The target is the crossover junction endodeoxyribonuclease RusA from Enterobacterales.

Target sequence: MKTYNLKLPWPPSNNTYWRHTKRSHYISEKGITYRQQISNIIQQQNLNISTQSRIKISITANPPDRRQRDLDNLPKAVFDSLTYANFWVDDGQIDDMRIRRGERVSGGYLDVQIWELET

Starting minibinder sequence: DEAEFKRLSNKSSWPLEDAERFIELLAKRNGFFSPKEIEELKKMLRADYREGKKKAGGKPGYRTSRRAIARILREVREKRNQ

Structure prediction before any mutation:
Amino acid sequence: MKTYNLKLPWPPSNNTYWRHTKRSHYISEKGITYRQQISNIIQQQNLNISTQSRIKISITANPPDRRQRDLDNLPKAVFDSLTYANFWVDDGQIDDMRIRRGERVSGGYLDVQIWELET
Amino acid sequence: DEAEFKRLSNKSSWPLEDAERFIELLAKRNGFFSPKEIEELKKMLRADYREGKKKAGGKPGYRTSRRAIARILREVREKRNQ
């Protein structure tokens, strides 16, 4: 069972990551920037491997300030960015997911643990 | 092959010919699929495409989703273990 540990920048909010119009739903400029940040991290660690395994993922969200934030607003941008970075094929590979609050820290960041599940 | 993978991998859906090429490249990249299994992947893509067109009322322009590609890869991998 292979395990990966990633430290990722704090994502734009879900409403900032995507643009929603009457006709369409598409990635924003801030979303594109975040996708590129994640792609650079994945590429530098040689993790653009397009794993096809089933996935367990644990996210510890270390917020940038004291504002109350719903934890469930974070995974969508992270999963989209990992997909775009070619870490995995699609986030539908995730069988087990946990997200929890960590400690407040200037700038914020995410601690992400990923396990490839054997099958 | 790497330039072609890059071109295909930054999309969320594909017309059938591109989906077939993308799943073939994925199968070679890190999937350990035999040539027989690669043909099964393509067969399943064609079946998914036909079914998707039916549900869309036969409209042209149905595109295979990334989710469908990942599901098909998983199903063929899981058949190995039976």

However plausible they seem, the structures and binding effects described here are computed predictions, not measurements.

## Arg74Glu

Is the binder swap Arg74Glu likely to improve, impair or maintain binding? It is predicted to impair it severely. Arg74, on helix 4, lies near the target's Arg54, so replacing its positive charge with a negative one looks attractive. Yet the candidate has no reliable placement on the target, a result the contacts do not explain. The starting design remains the parent sequence.

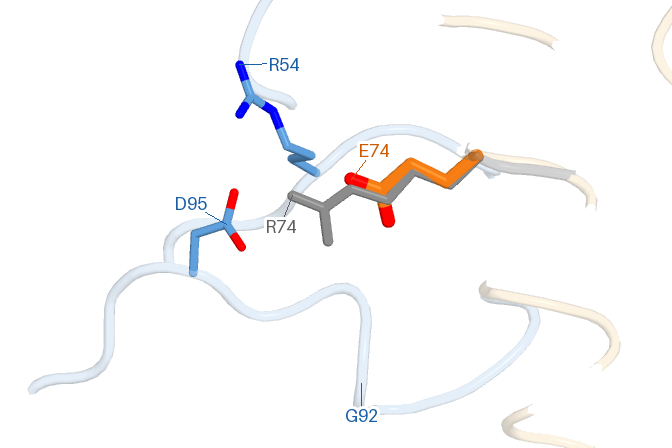
Arg74Glu overlaid on the parent's pose, with the old side chain gray, the new one orange, and target residues Arg54, Gly92 and Asp95 blue. The close-ups each come from a single predicted structure, whose polar contacts are dashed; some don't hold up in repeat predictions, and the text doesn't count them.

## Arg77Leu

Does Arg77Leu enhance predicted binding? No, it greatly diminishes it. Arg77, on helix 4, rests against the target's Gln52, and with leucine the binding position becomes uncertain. A shorter, nonpolar side chain may be a poor partner for glutamine's amide.

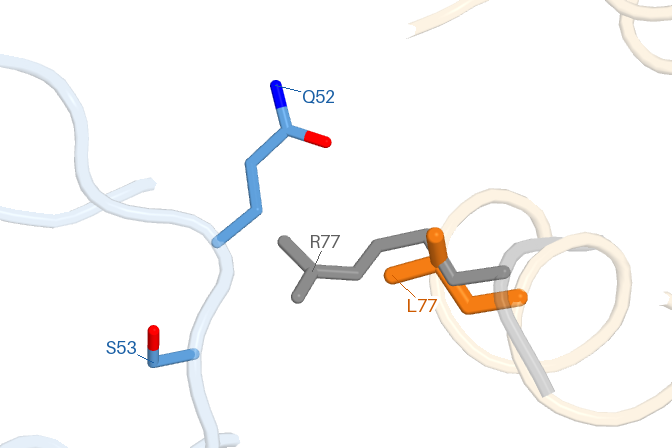
Arg77Leu overlaid on the parent's pose, beside target Gln52 and Ser53.

## Ser9Glu, Leu26Glu and Glu78Arg

Do Ser9Glu, Leu26Glu and Glu78Arg together make a tighter or a looser binder than the parent sequence? Much looser, by prediction. In the parent, Ser9 on helix 1 hydrogen-bonds to target Asn86, Leu26 on helix 2 leans on target Val89, and Glu78 on helix 4 grazes target Arg54. No convincing complex emerges. Placing a charge against valine could be costly, but no swap can be blamed individually.

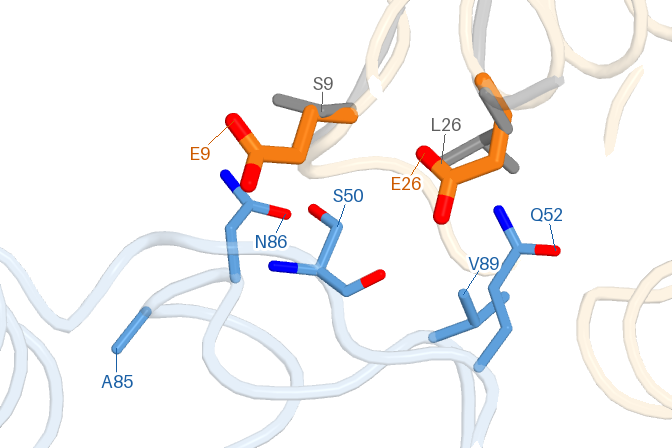
Leu26Glu and Ser9Glu overlaid on the parent's pose, near target Gln52, Asn86 and Val89.

## Glu78Asp

Does Glu78Asp undermine what the parent sequence does well? No, its predicted binding keeps pace. Aspartate is one carbon shorter but still negative, and like glutamate it only brushes the target's Arg54, so little seems to be at stake. Glu78 stays.

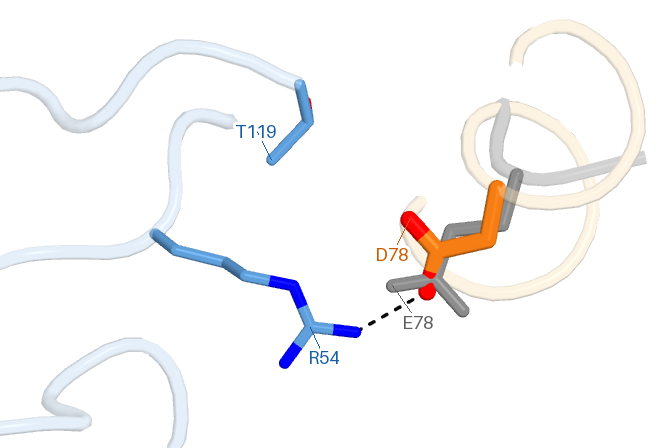
Glu78Asp with target Arg54 and Thr119.

## Ala70Met

Ala70Met: keep or toss? Toss, as modelled binding worsens sharply. The methyl group of Ala70, on helix 4, fits against the target's Val89. With methionine the binder finds no clear seat, perhaps because the longer side chain lacks room.

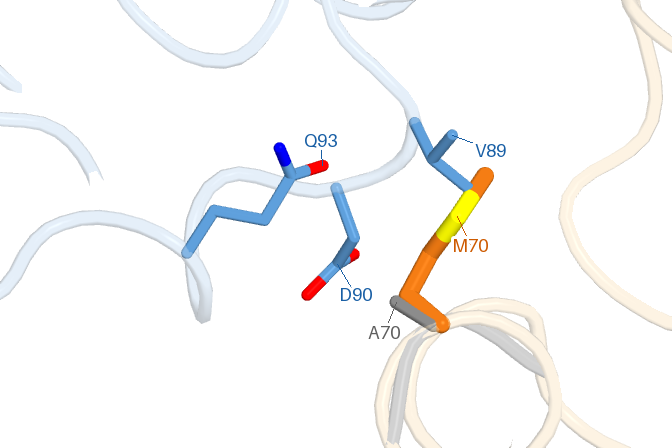
Ala70Met overlaid on the parent's pose, near target Val89, Asp90 and Gln93.

## Asn10Gln

Would you expect Asn10Gln to improve, impair or maintain binding? The prediction is a large improvement. Asn10, on helix 1, lies against the target's Tyr84, whereas glutamine hydrogen-bonds to that residue's backbone. The extra carbon probably brings the amide within reach. This candidate becomes the parent sequence.

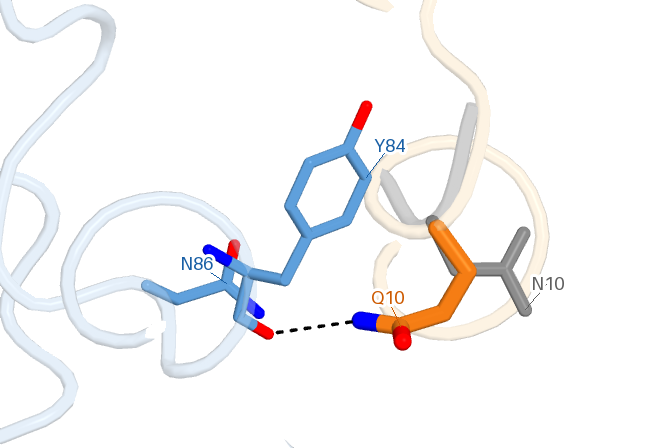
Asn10Gln with target Tyr84 and Asn86.

## Arg29Tyr

Is binding expected to be enhanced by Arg29Tyr? No, it is expected to fall steeply. Arg29, on helix 2, hydrogen-bonds to a target loop, at Ser50 and the backbone of Asn48. Tyrosine leaves the complex poorly defined, and its rigid ring presumably cannot replace arginine's flexible reach and multiple hydrogen-bond donors.

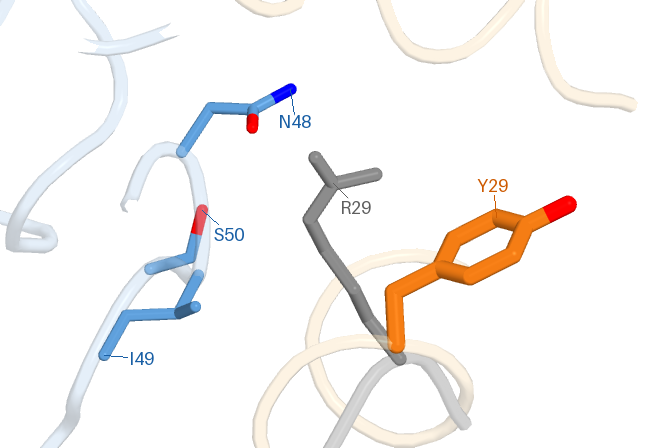
Arg29Tyr overlaid on the parent's pose, beside target Asn48, Ile49 and Ser50.

## Arg66Lys

Relative to the parent sequence, does the Arg66Lys candidate bind more tightly or more loosely? Far more loosely, as computed. Arg66, on helix 4, nestles against target Thr83, Val89 and Asp90 and hydrogen-bonds to the Val89 backbone. Lysine keeps the charge but yields no dependable arrangement, suggesting that arginine's broad, flat guanidinium group matters here.

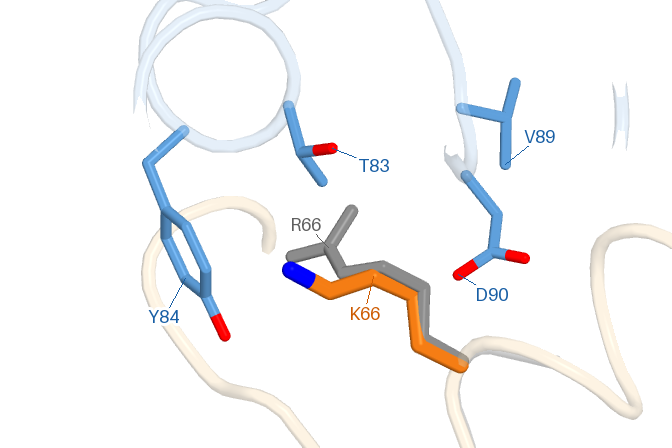
Arg66Lys overlaid on the parent's pose, among target Thr83, Tyr84, Val89 and Asp90.

## Phe33Tyr, Arg67Glu and Leu73Val

Do Phe33Tyr, Arg67Glu and Leu73Val undermine the parent sequence? Yes, predicted binding suffers badly. Phe33, in a loop, skims target Gln52. On helix 4, Arg67 forms salt bridges with target Asp90 and Asp91, while Leu73 presses on target Gln52 and Val89. The candidate cannot be placed reliably. Glutamate may repel the aspartates and valine may fall short, but their effects are not separated.

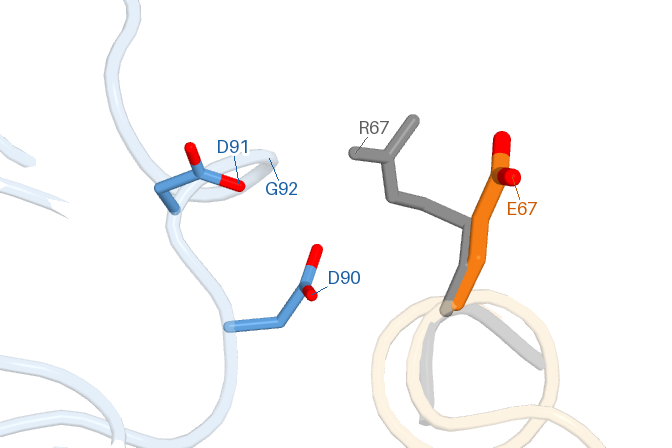
Arg67Glu overlaid on the parent's pose, near target Asp90, Asp91 and Gly92.

## Gly31Lys

For binding, is Gly31Lys one to keep or to toss? Either, since the prediction hardly moves. Neither residue at this loop position makes lasting contact with the target, which probably explains the tolerance. The parent sequence retains glycine.

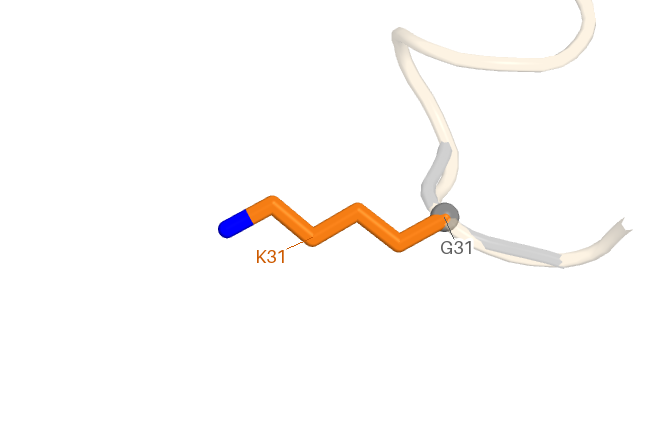
Gly31Lys, with no target residue close enough to be drawn.

## Phe5Lys, Arg66Lys and Arg67Thr

Will Phe5Lys, Arg66Lys and Arg67Thr improve, impair or maintain binding? They are predicted to impair it heavily. They remove a helix 1 ring resting on target Asn86, along with both arginines that engage the target loop around Asp90, and no clear binding mode remains. Arg66Lys is damaging alone, so this says little about the other two swaps.

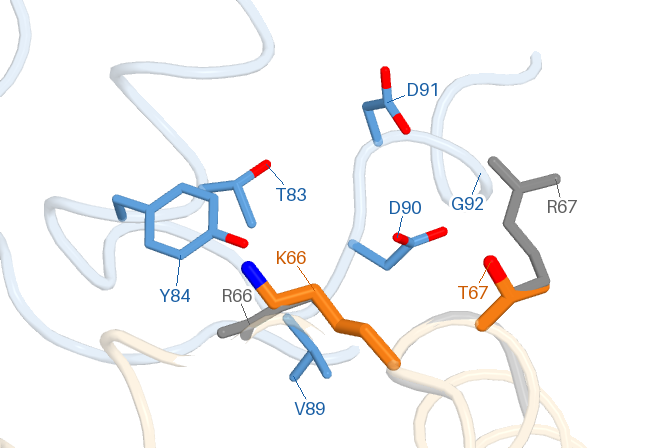
Arg66Lys and Arg67Thr overlaid on the parent's pose, near target Thr83, Val89, Asp90 and Asp91.

## Leu26Ala

Does Leu26Ala enhance binding? No, computed binding is much diminished. Alanine's backbone keeps the hydrogen bond to target Gln52, but the packing against target Val89 is gone. Elsewhere, the binder's Gln10 loses its bond to the backbone of target Tyr84 and simply rests against that residue. Leucine's nonpolar bulk may therefore help align the wider interface.

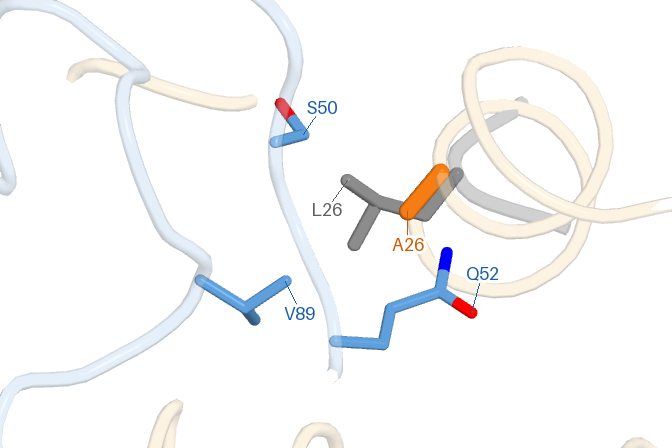
Leu26Ala with target Ser50, Gln52 and Val89.

## Ala70Met alongside Gln10

Now that the parent sequence carries Gln10, does Ala70Met tighten or loosen binding? It loosens predicted binding drastically. Ala70 here sits against both Val89 and Asp90 of the target, and methionine again leaves the placement in doubt. Gln10 apparently cannot offset the likely crowding.

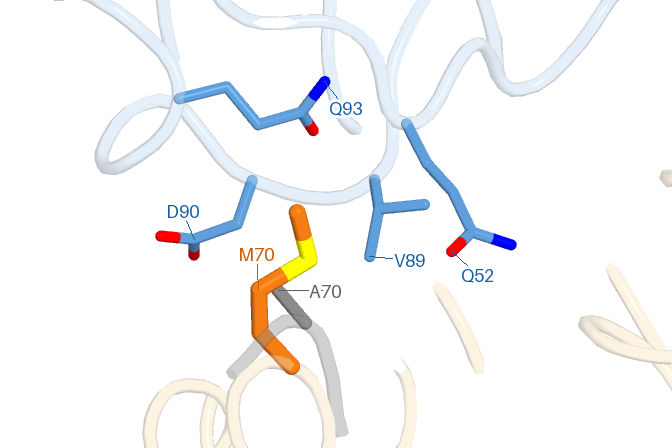
Ala70Met with target Gln52, Val89, Asp90 and Gln93.

## Leu73Pro

Does Leu73Pro undermine the parent sequence's modelled hold on the target? Yes, severely. Leucine contacts target Gln52 and Val89, while proline gives no trustworthy complex. Lacking a backbone amide hydrogen, proline probably distorts helix 4 as well as giving up that packing.

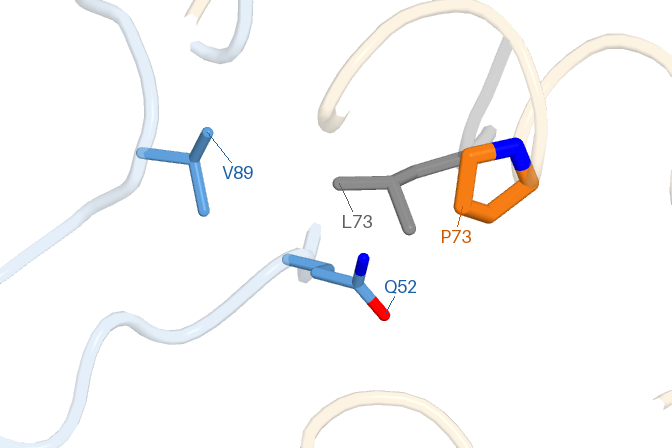
Leu73Pro with target Gln52 and Val89.

## Lys6Gln, Asn30Ala and Phe33Tyr

Lys6Gln, Asn30Ala and Phe33Tyr: keep or toss? Keep, because predicted binding improves greatly. On helix 1, Gln6 lightly touches target Asn86, where lysine had no consistent contact. On helix 2, Ala30 gives up asparagine's hydrogen bond to the backbone of target Ser50 and just grazes target Gln52.

Where Phe33 only skimmed that same glutamine, Tyr33 lies against it and forms a hydrogen bond. The added hydroxyl is a plausible source of the gain, though no candidate isolates it. All three swaps enter the parent sequence.

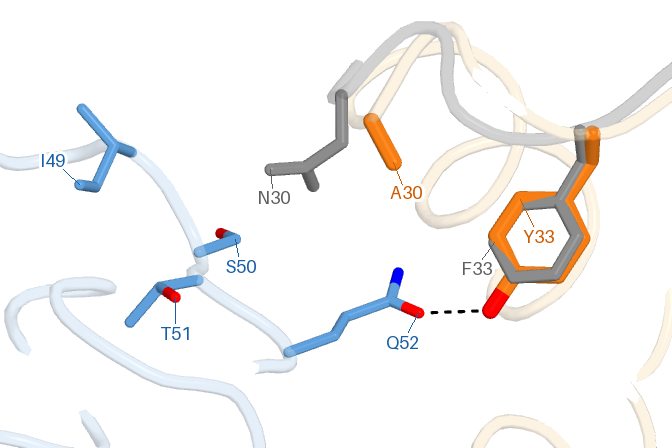
Asn30Ala and Phe33Tyr with target Ile49, Ser50, Thr51 and Gln52.

## Ser9Asn, Lys11Val and Ala70Lys

Are Ser9Asn, Lys11Val and Ala70Lys likely to improve, impair or maintain binding? A large impairment is predicted. In the parent, Ser9 hydrogen-bonds to target Asn86, the loop residue Lys11 brushes target Tyr84, and Ala70 abuts target Asp90. The candidate has no well-defined fit. Lysine could pair with aspartate but, like methionine, may be too long for position 70, and the other swaps may also contribute.

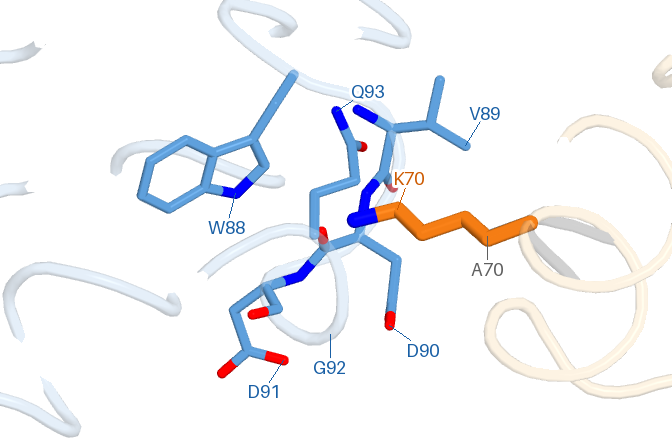
Ala70Lys overlaid on the parent's pose, beside target Trp88 through Gln93.

## Ala70His

Is binding enhanced by Ala70His? No, it is predicted to be far weaker. Alanine tucks against the target's Asp90, whereas histidine leaves the binder's position unresolved. As with methionine and lysine, excess bulk is the simplest inference, and Ala70 stays.

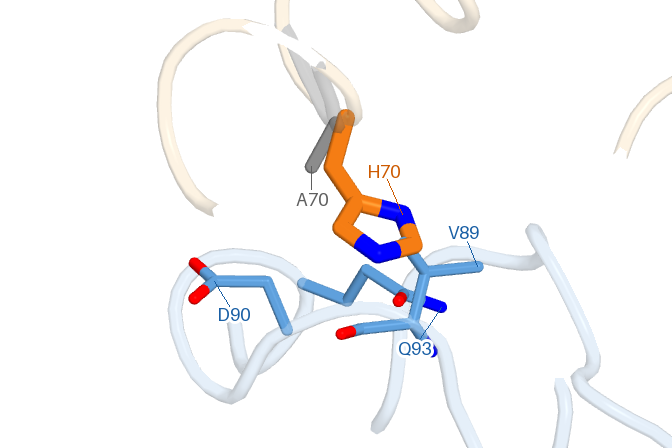
Ala70His overlaid on the parent's pose, near target Val89, Asp90 and Gln93.

## What the predictions favor

The best candidate carries Lys6Gln, Asn10Gln, Asn30Ala and Phe33Tyr. Its interface is modelled with confidence, and it is predicted to bind far better than the starting design.

Its sequence: DEAEFQRLSQKSSWPLEDAERFIELLAKRAGFYSPKEIEELKKMLRADYREGKKKAGGKPGYRTSRRAIARILREVREKRNQ

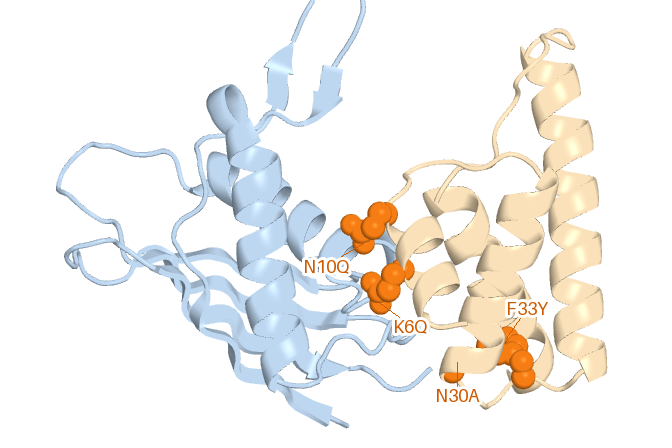
The whole final complex, with the target pale blue, the binder pale orange and side chains that differ from the start as orange spheres.

Against the target's loop from Val89 to Asp91, the predictions favor arginines at binder positions 66 and 67, for a hydrogen bond to the backbone and salt bridges respectively. They also favor leucines at 26 and 73 to cover the valine, and a small alanine at 70. On helix 1, Gln10 reaches the backbone of target Tyr84, while aromatic Phe5 and polar Ser9 meet target Asn86.

The target's loop from Asn48 to Gln52 appears to suit hydrogen-bonding side chains. The binder's Arg29 bonds to Asn48 and Ser50 there, and its Tyr33 and Arg77 both bond to Gln52. Binder Glu78 forms a salt bridge with target Arg54 in the best candidate, although aspartate does about as well in the starting design.

The predictions argue against adding bulk at binder position 70, trimming Leu26, putting proline at 73, or assuming that Arg29, Arg66 and Arg77 are easily replaced. They also favor keeping Arg74 over glutamate, despite the like charge nearby on the target.